The target is a bacterial DUF4143 domain-containing protein, or possibly one domain of it.

Target sequence: MNPKKVYCVDNGVVFVTSPSFTRDEGRRLENMVFAELRRRYSEIFYYNENRKECDFIVVRNSVPQLAIQVCYALTAENRKREVDGLLDALSFFKMGHGLILTYNQHDKFSVGDKTIEALPVSEYFKD

Starting antibody Fv, numbered sequentially along each chain: VH: QVQLVQSGAEVKKPGSSVKVSCKASGGSSSSYVIGWVRQAPGQGLEWMGVIYIASGAKDYPQRFQGRVTITADESTATAYMELRSLRSDDTAVYYCARLNTSPLQPNSLDYWGQGTLVTVSS VL: DIQMTQSPSSLSASVGDRVTITCRASDMVGNELNWYQHKPGEAPKLLIYSASSLHTGVPSRFSGSGSGTDFTLTINNLQPEDFATYYCQQTFDDDYSFGGGTKVEIK

Co-folded model of the target and the binder:
Amino acid sequence: MNPKKVYCVDNGVVFVTSPSFTRDEGRRLENMVFAELRRRYSEIFYYNENRKECDFIVVRNSVPQLAIQVCYALTAENRKREVDGLLDALSFFKMGHGLILTYNQHDKFSVGDKTIEALPVSEYFKD
Amino acid sequence: QVQLVQSGAEVKKPGSSVKVSCKASGGSSSSYVIGWVRQAPGQGLEWMGVIYIASGAKDYPQRFQGRVTITADESTATAYMELRSLRSDDTAVYYCARLNTSPLQPNSLDYWGQGTLVTVSS
Amino acid sequence: DIQMTQSPSSLSASVGDRVTITCRASDMVGNELNWYQHKPGEAPKLLIYSASSLHTGVPSRFSGSGSGTDFTLTINNLQPEDFATYYCQQTFDDDYSFGGGTKVEIK
């Protein structure tokens, strides 16, 4: 297996005047997801294989249980890359379900025998 | 709709072993995750372990280590639970159940087999 | 290993009553707590997952609450079909242990 890394995130104070689709907003959302995952789980990994990326793989009891992409917004420009990265991680870890956490988008679809669900970060972590 | 169909009731002697099968069908995925739960007469539910059929990953509580073997045949979507060195207090109804792996419903047992009665008597 | 302690072990109630069942974990389980209903001759049925989320098809008179170590299942307006044994289950560690059960009987 390729090496895995634990995200260690330093959130500086950043002024936010309005929501926008920027790389900074995506990193902010990803940082918020990591912070919440760290409160709940001890083994959180980043997947990167053959230029396919998946932001977080959560492992519990030596079993991969969550595969999560974080994407502020899915657009025509980034959808294929984000979905393909998640699908590659699901195939590699032999998982059937993947998650895309967004700012405000909902979707649910299947590719082969894999199910992908997209929903806002705030809704997923509300409980 | 996921359906789980278990093998039939068995009568066993102490010291022997039993192997209960659980065939999964339905749903959109062949990556079933099957947990095993038993209930002895007059007792509550007891967790026995889990297998992830696609990866072969499995885990058992420490109290069953050495006596339980949980296996699977991915091609037939069938999980098996074998309990060895049977004792009279292993008399129970044995259930298989699908462990939900959706991130929105994690680790819940949402579909159950019909149960398999195993009677251990001399 | 995390022990789950349910109370009471049994209770008697009438149709229309509000009943409350508690479940306590010996160590933190976050919200990884499920509730099941079990009637003789049938397989168990999932009622509540993630401590408070209602499983599809379960009547809204059932509710779950709590987090960490202390959890409650509440049945409002008890119906004849609700007389059963109820079990909590934690899924936080590698032994997905159940509580001892609470039998709800007709008064």

Every structure and effect described here comes from computational prediction, not from measurement.

The first variant is VH Ala54Thr/VL Tyr96Asp, at positions that graze target Lys94 and Gln65, respectively. Predicted binding deteriorates versus the parent, here the starting design. No reliable pose emerges, so contacts cannot explain the loss.

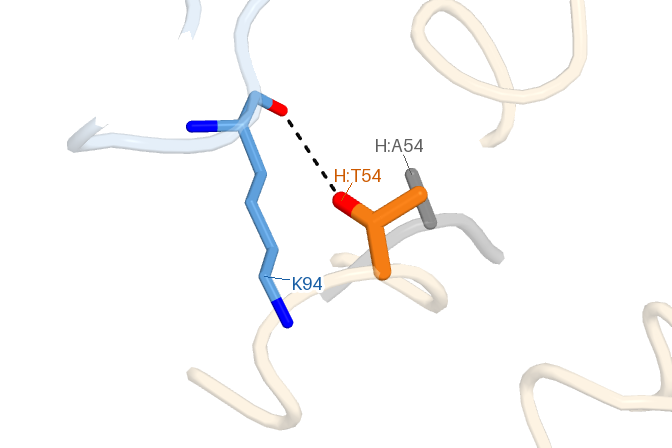
VH Ala54Thr near target Lys94, with the old side chain gray, the new one orange and target residues blue. Here and below, any dashes link polar atoms that lie close in one sampled model; the text counts only contacts that most of the models share.

In VH Ser29Phe/Asn107Asp, the original serine brushes target Asp113, while the asparagine, in CDR-H3, hydrogen-bonds to target Gln65. Predicted affinity goes down, and the pose is uncertain. Aspartate adds charge and cannot donate a side-chain hydrogen bond, which may matter, though either edit could be responsible.

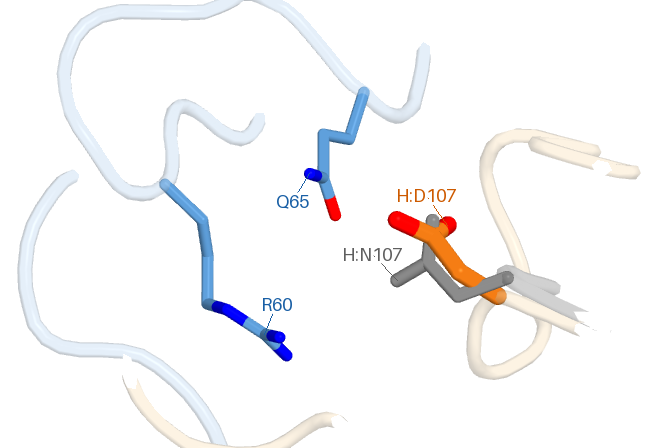
VH Asn107Asp, overlaid on the parent's pose, with target Arg60 and Gln65.

VH Ser55Glu/Pro103Val replaces a serine resting against target Lys94 and a proline packed against target His97 and Leu99. The modelled grip loosens, again without a trustworthy pose. Losing the proline ring might leave CDR-H3 too flexible.

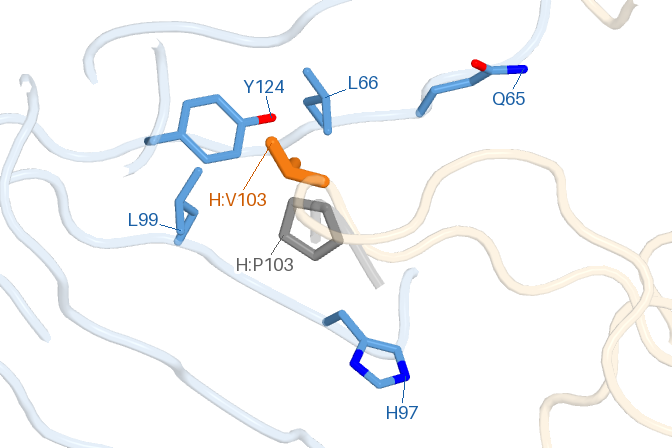
VH Pro103Val, overlaid on the parent's pose, with target Gln65, Leu66, His97, Leu99 and Tyr124.

Next comes VH Pro106Leu/VL Asp94Asn. The proline has no stable contact, and the aspartate lies against target Asn61. Predicted binding improves greatly, and this variant becomes the parent. VH Leu106 and VH Pro103 now both pack against target Leu66, while VL Asn94 keeps the Asn61 contact and adds a backbone hydrogen bond. Burying hydrophobic surface around Leu66 is a plausible reason, but the two edits share the credit.

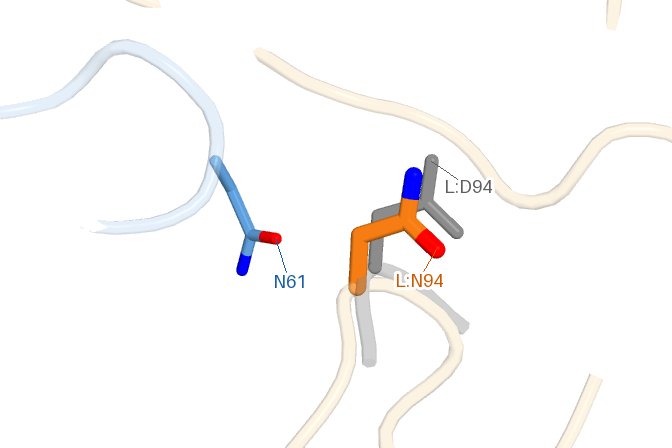
VL Asp94Asn beside target Asn61.

VH Ala54Gly/VL Thr91Ile alters the alanine grazing target Lys94 and a threonine whose backbone hydrogen-bonds to target Arg60. Predicted affinity falls. Both contacts survive, but VH Ser30 loses a hydrogen bond to target Asp113, hinting at an indirect effect on the loops.

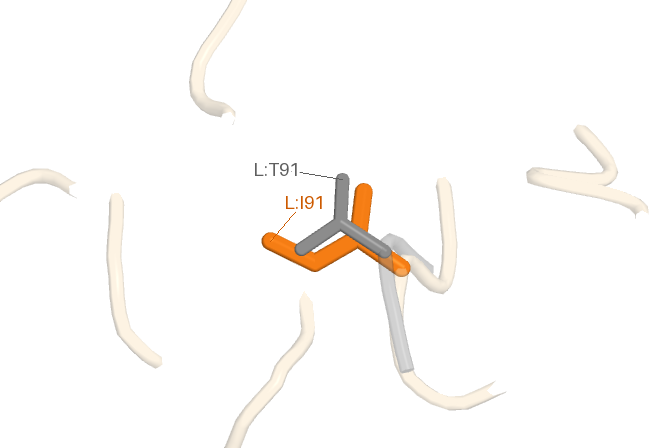
VL Thr91Ile, with no target residue close enough to be drawn.

In VL Gly30Leu/Phe92Tyr, the glycine has no lasting contact, and the phenylalanine bonds to target Arg60 through its backbone. The modelled grip tightens, and both edits pass into the parent. VL Leu30 packs against target Arg40, and VL Tyr92 hydrogen-bonds to that residue's backbone while keeping Arg60. Both could help: arginine's long stem offers nonpolar surface, and tyrosine adds a hydroxyl without giving up the ring.

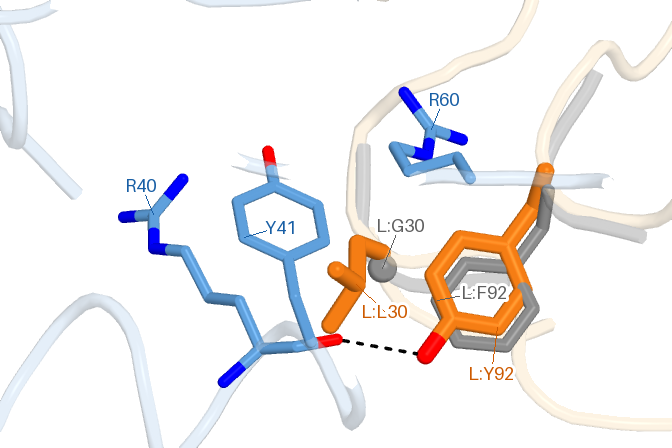
VL Gly30Leu/Phe92Tyr with target Arg40, Tyr41 and Arg60.

VH Tyr52Leu/Ser102Arg changes a CDR-H2 tyrosine packed against target Val63 and a serine just reaching target His97 and Glu117. Computed binding is weaker than the parent's. VH Leu52 shifts to target Pro64, and VH Arg102 packs against His97 but approaches target Lys108, where like charges may repel. New packing at target Asn61 and Gln65 apparently cannot offset the lost contacts of VH Leu104 with Glu117 and VL Tyr92 with target Arg40.

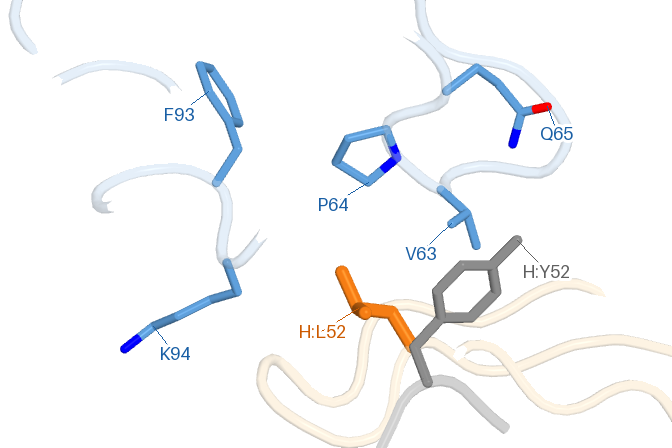
VH Tyr52Leu with target Val63, Pro64, Gln65, Phe93 and Lys94.

VH Leu106Gln/VL Thr91Glu involves the leucine on target Leu66 and the threonine bonded to target Arg60. Predicted affinity drops sharply, and the model finds no convincing pose. A polar amide probably suits Leu66 poorly, although the added charge on VL could also be at fault.

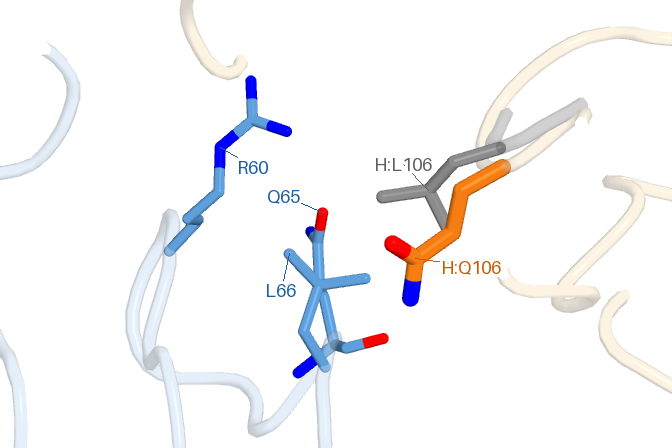
VH Leu106Gln, overlaid on the parent's pose, with target Arg60, Gln65 and Leu66.

With VH Tyr52Asn/Thr101Asn, the residues replaced are the tyrosine on target Val63 and a threonine that hydrogen-bonds to target His97 in the parent. The modelled grip loosens considerably. VH Asn52 bonds to the backbone of target Lys94, and VL Tyr96 to target Gln65. However, VH Asn101 only skims target Gly96 and His97, and VH Leu104 leaves target Leu119. The new hydrogen bonds seem a poor exchange for the lost packing and His97 bond.

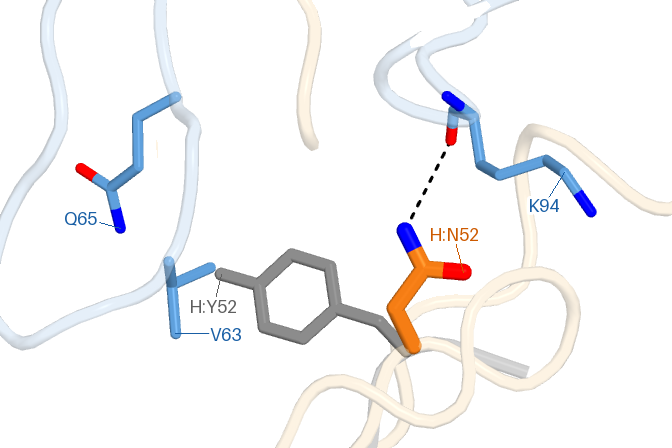
VH Tyr52Asn with target Val63, Gln65 and Lys94.

VH Ser29Thr/Asn107Pro returns to the serine near target Asp113 and the asparagine bonded to target Gln65. Predicted binding deteriorates markedly, with no dependable pose. Proline has no hydrogen-bonding side chain and constrains the backbone, making it the likelier culprit.

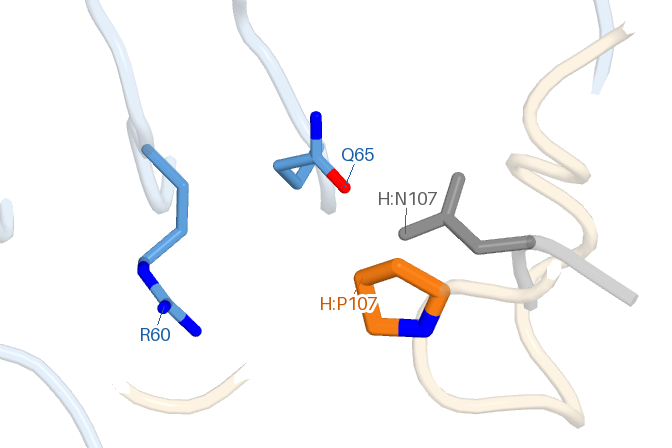
VH Asn107Pro with target Arg60 and Gln65.

VH Tyr52Arg/VL Asp93Tyr swaps the tyrosine on target Val63 and an aspartate at the fringe of target Asn61. Predicted affinity goes down steeply. VH Arg52 packs against target Lys94 and bonds to its backbone and that of target Pro64, while VL Tyr93 stays marginal. VH Leu106 gains target Gln65, but VH Leu104 loses target Leu119. Again, polar bonds appear not to replace hydrophobic packing.

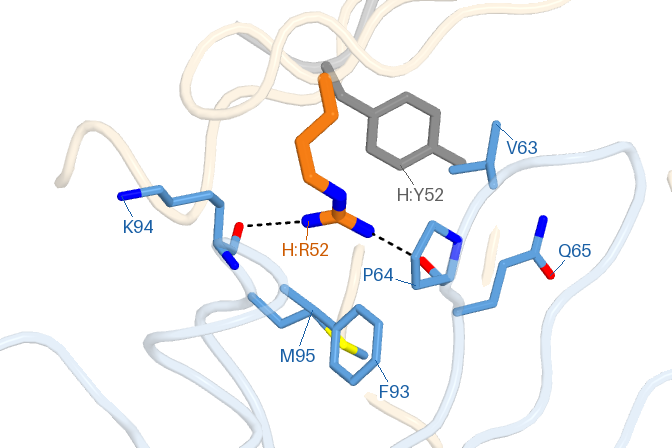
VH Tyr52Arg with target Val63, Pro64, Gln65, Phe93, Lys94 and Met95.

VH Ser29Phe/VL Asn94Asp pairs an edit of the serine near target Asp113 with a reversion of the asparagine lying against target Asn61. The computed grip slackens. VH Phe29 finds no steady partner, VL Asp94 still contacts Asn61, and VH Pro103 loses its packing against target Tyr124. This fits a preference for the neutral amide, though the phenylalanine confounds the comparison.

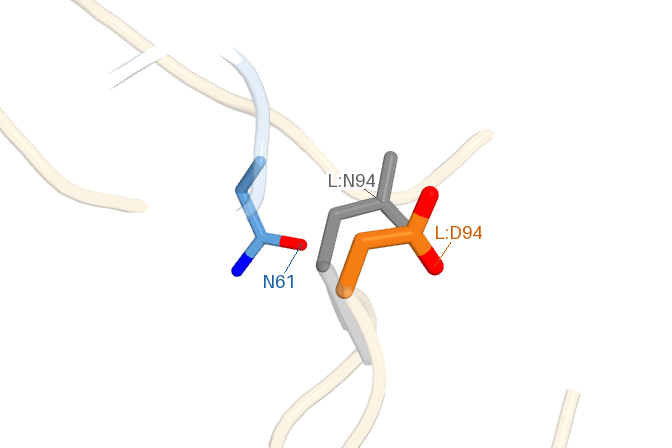
VL Asn94Asp beside target Asn61.

VH Asn107Ser/VL Asn94His exchanges the asparagines that meet target Gln65 and Asn61, respectively. Predicted binding falls far below the parent's. VL His94 keeps its packing, but VH Ser107 only brushes target Arg60 and Gln65, and VH Thr101 loses its bond to target His97. Serine is probably too short to stand in for asparagine.

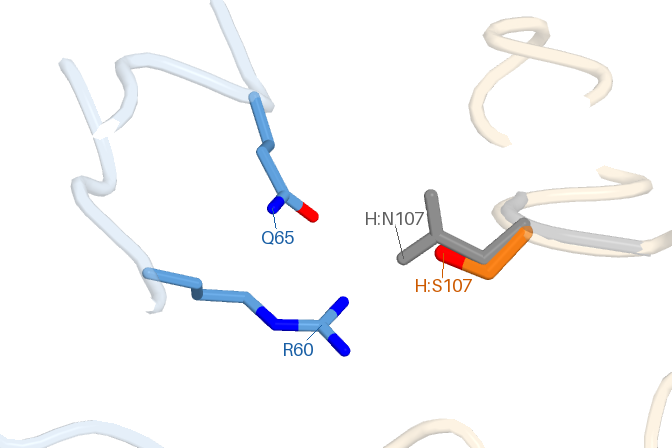
VH Asn107Ser with target Arg60 and Gln65.

VH Ser29Arg/Tyr52Ile revisits the serine by target Asp113 and the tyrosine on target Val63. Predicted affinity decreases. VH Arg29 makes no stable contact, while VH Ile52 packs against Val63 and target Pro64. VH Asp59 gains target Asn61, VL Tyr92 moves its backbone partner from target Arg40 to Arg39, and VH Leu104 loses target Leu119. Touching Val63 seems insufficient, so the tyrosine may also help seat the whole antibody.

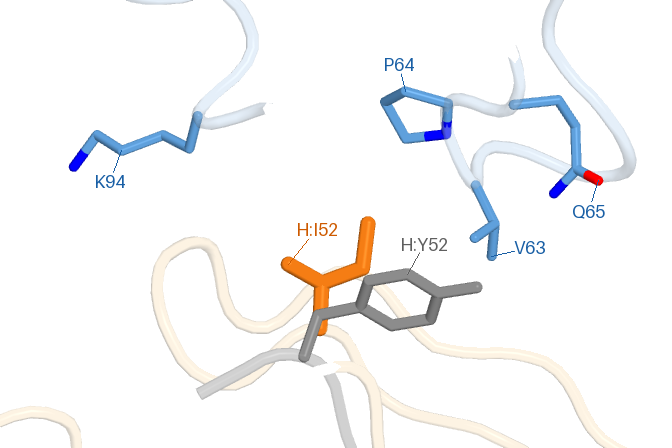
VH Tyr52Ile with target Val63, Pro64, Gln65 and Lys94.

VH Ser102Thr/VL Thr91Trp enlarges the serine bordering target His97 and Glu117 and the threonine bonded to target Arg60. The modelled grip loosens greatly. VH Thr102 packs against His97, VL Trp91 keeps the backbone bond, and VL Asn31 gains a bond to target Arg40. Yet the bonds from VH Thr101 to His97 and VL Tyr92 to Arg40 disappear, perhaps because the added bulk displaces the loops.

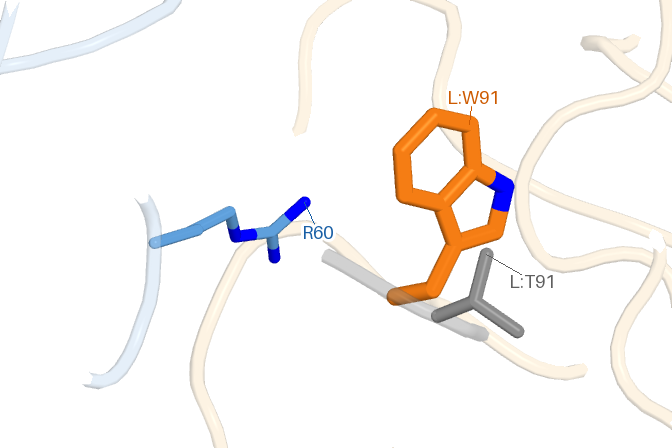
VL Thr91Trp near target Arg60.

The best design overall carries VH Pro106Leu and VL Gly30Leu/Phe92Tyr/Asp94Asn. It is predicted to bind far better than the starting antibody, with moderate confidence in the interface.

Final sequence: VH: QVQLVQSGAEVKKPGSSVKVSCKASGGSSSSYVIGWVRQAPGQGLEWMGVIYIASGAKDYPQRFQGRVTITADESTATAYMELRSLRSDDTAVYYCARLNTSPLQLNSLDYWGQGTLVTVSS VL: DIQMTQSPSSLSASVGDRVTITCRASDMVLNELNWYQHKPGEAPKLLIYSASSLHTGVPSRFSGSGSGTDFTLTINNLQPEDFATYYCQQTYDNDYSFGGGTKVEIK

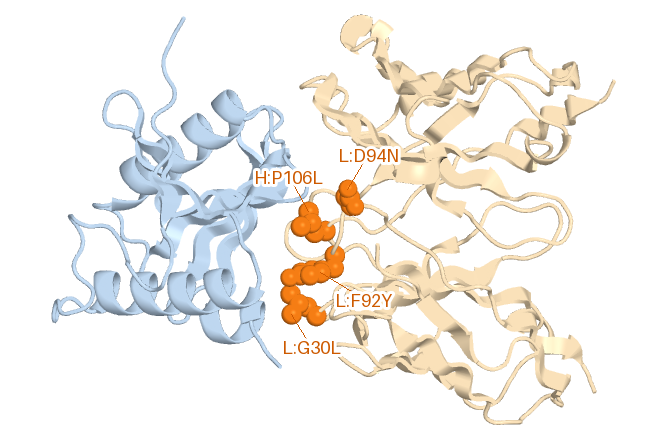
The final complex, with the target pale blue, the binder pale orange and side chains that differ from the start as orange spheres.

Because edits came in pairs, individual preferences are inferences. The predictions favor a largely hydrophobic CDR-H3 tip: VH Pro103 against target Leu66, Leu99 and Tyr124, VH Leu104 against target Glu117, Leu119 and Tyr124, and VH Leu106 against Leu66. Neutral polar side chains flank it, with VH Thr101 bonding to target His97 and VH Asn107 to target Gln65. In CDR-H2, they favor aromatic VH Tyr52 on target Val63 and small VH Ser55 beside target Lys94.

Target Arg60 takes a salt bridge from VL Glu32 and backbone bonds from VL Thr91 and Tyr92. Target Arg40 suits nonpolar VL Leu30 and the hydroxyl of VL Tyr92, while target Asn61 suits neutral VL Asn94.

The predictions argue against replacing VH Tyr52 or Asn107, making VH position 106 polar, or adding bulk or charge at VH positions 29 and 102 or VL position 91. New contacts tend not to pay when they cost the existing CDR-H3 packing or the hydrogen bonds to target His97 and Arg40.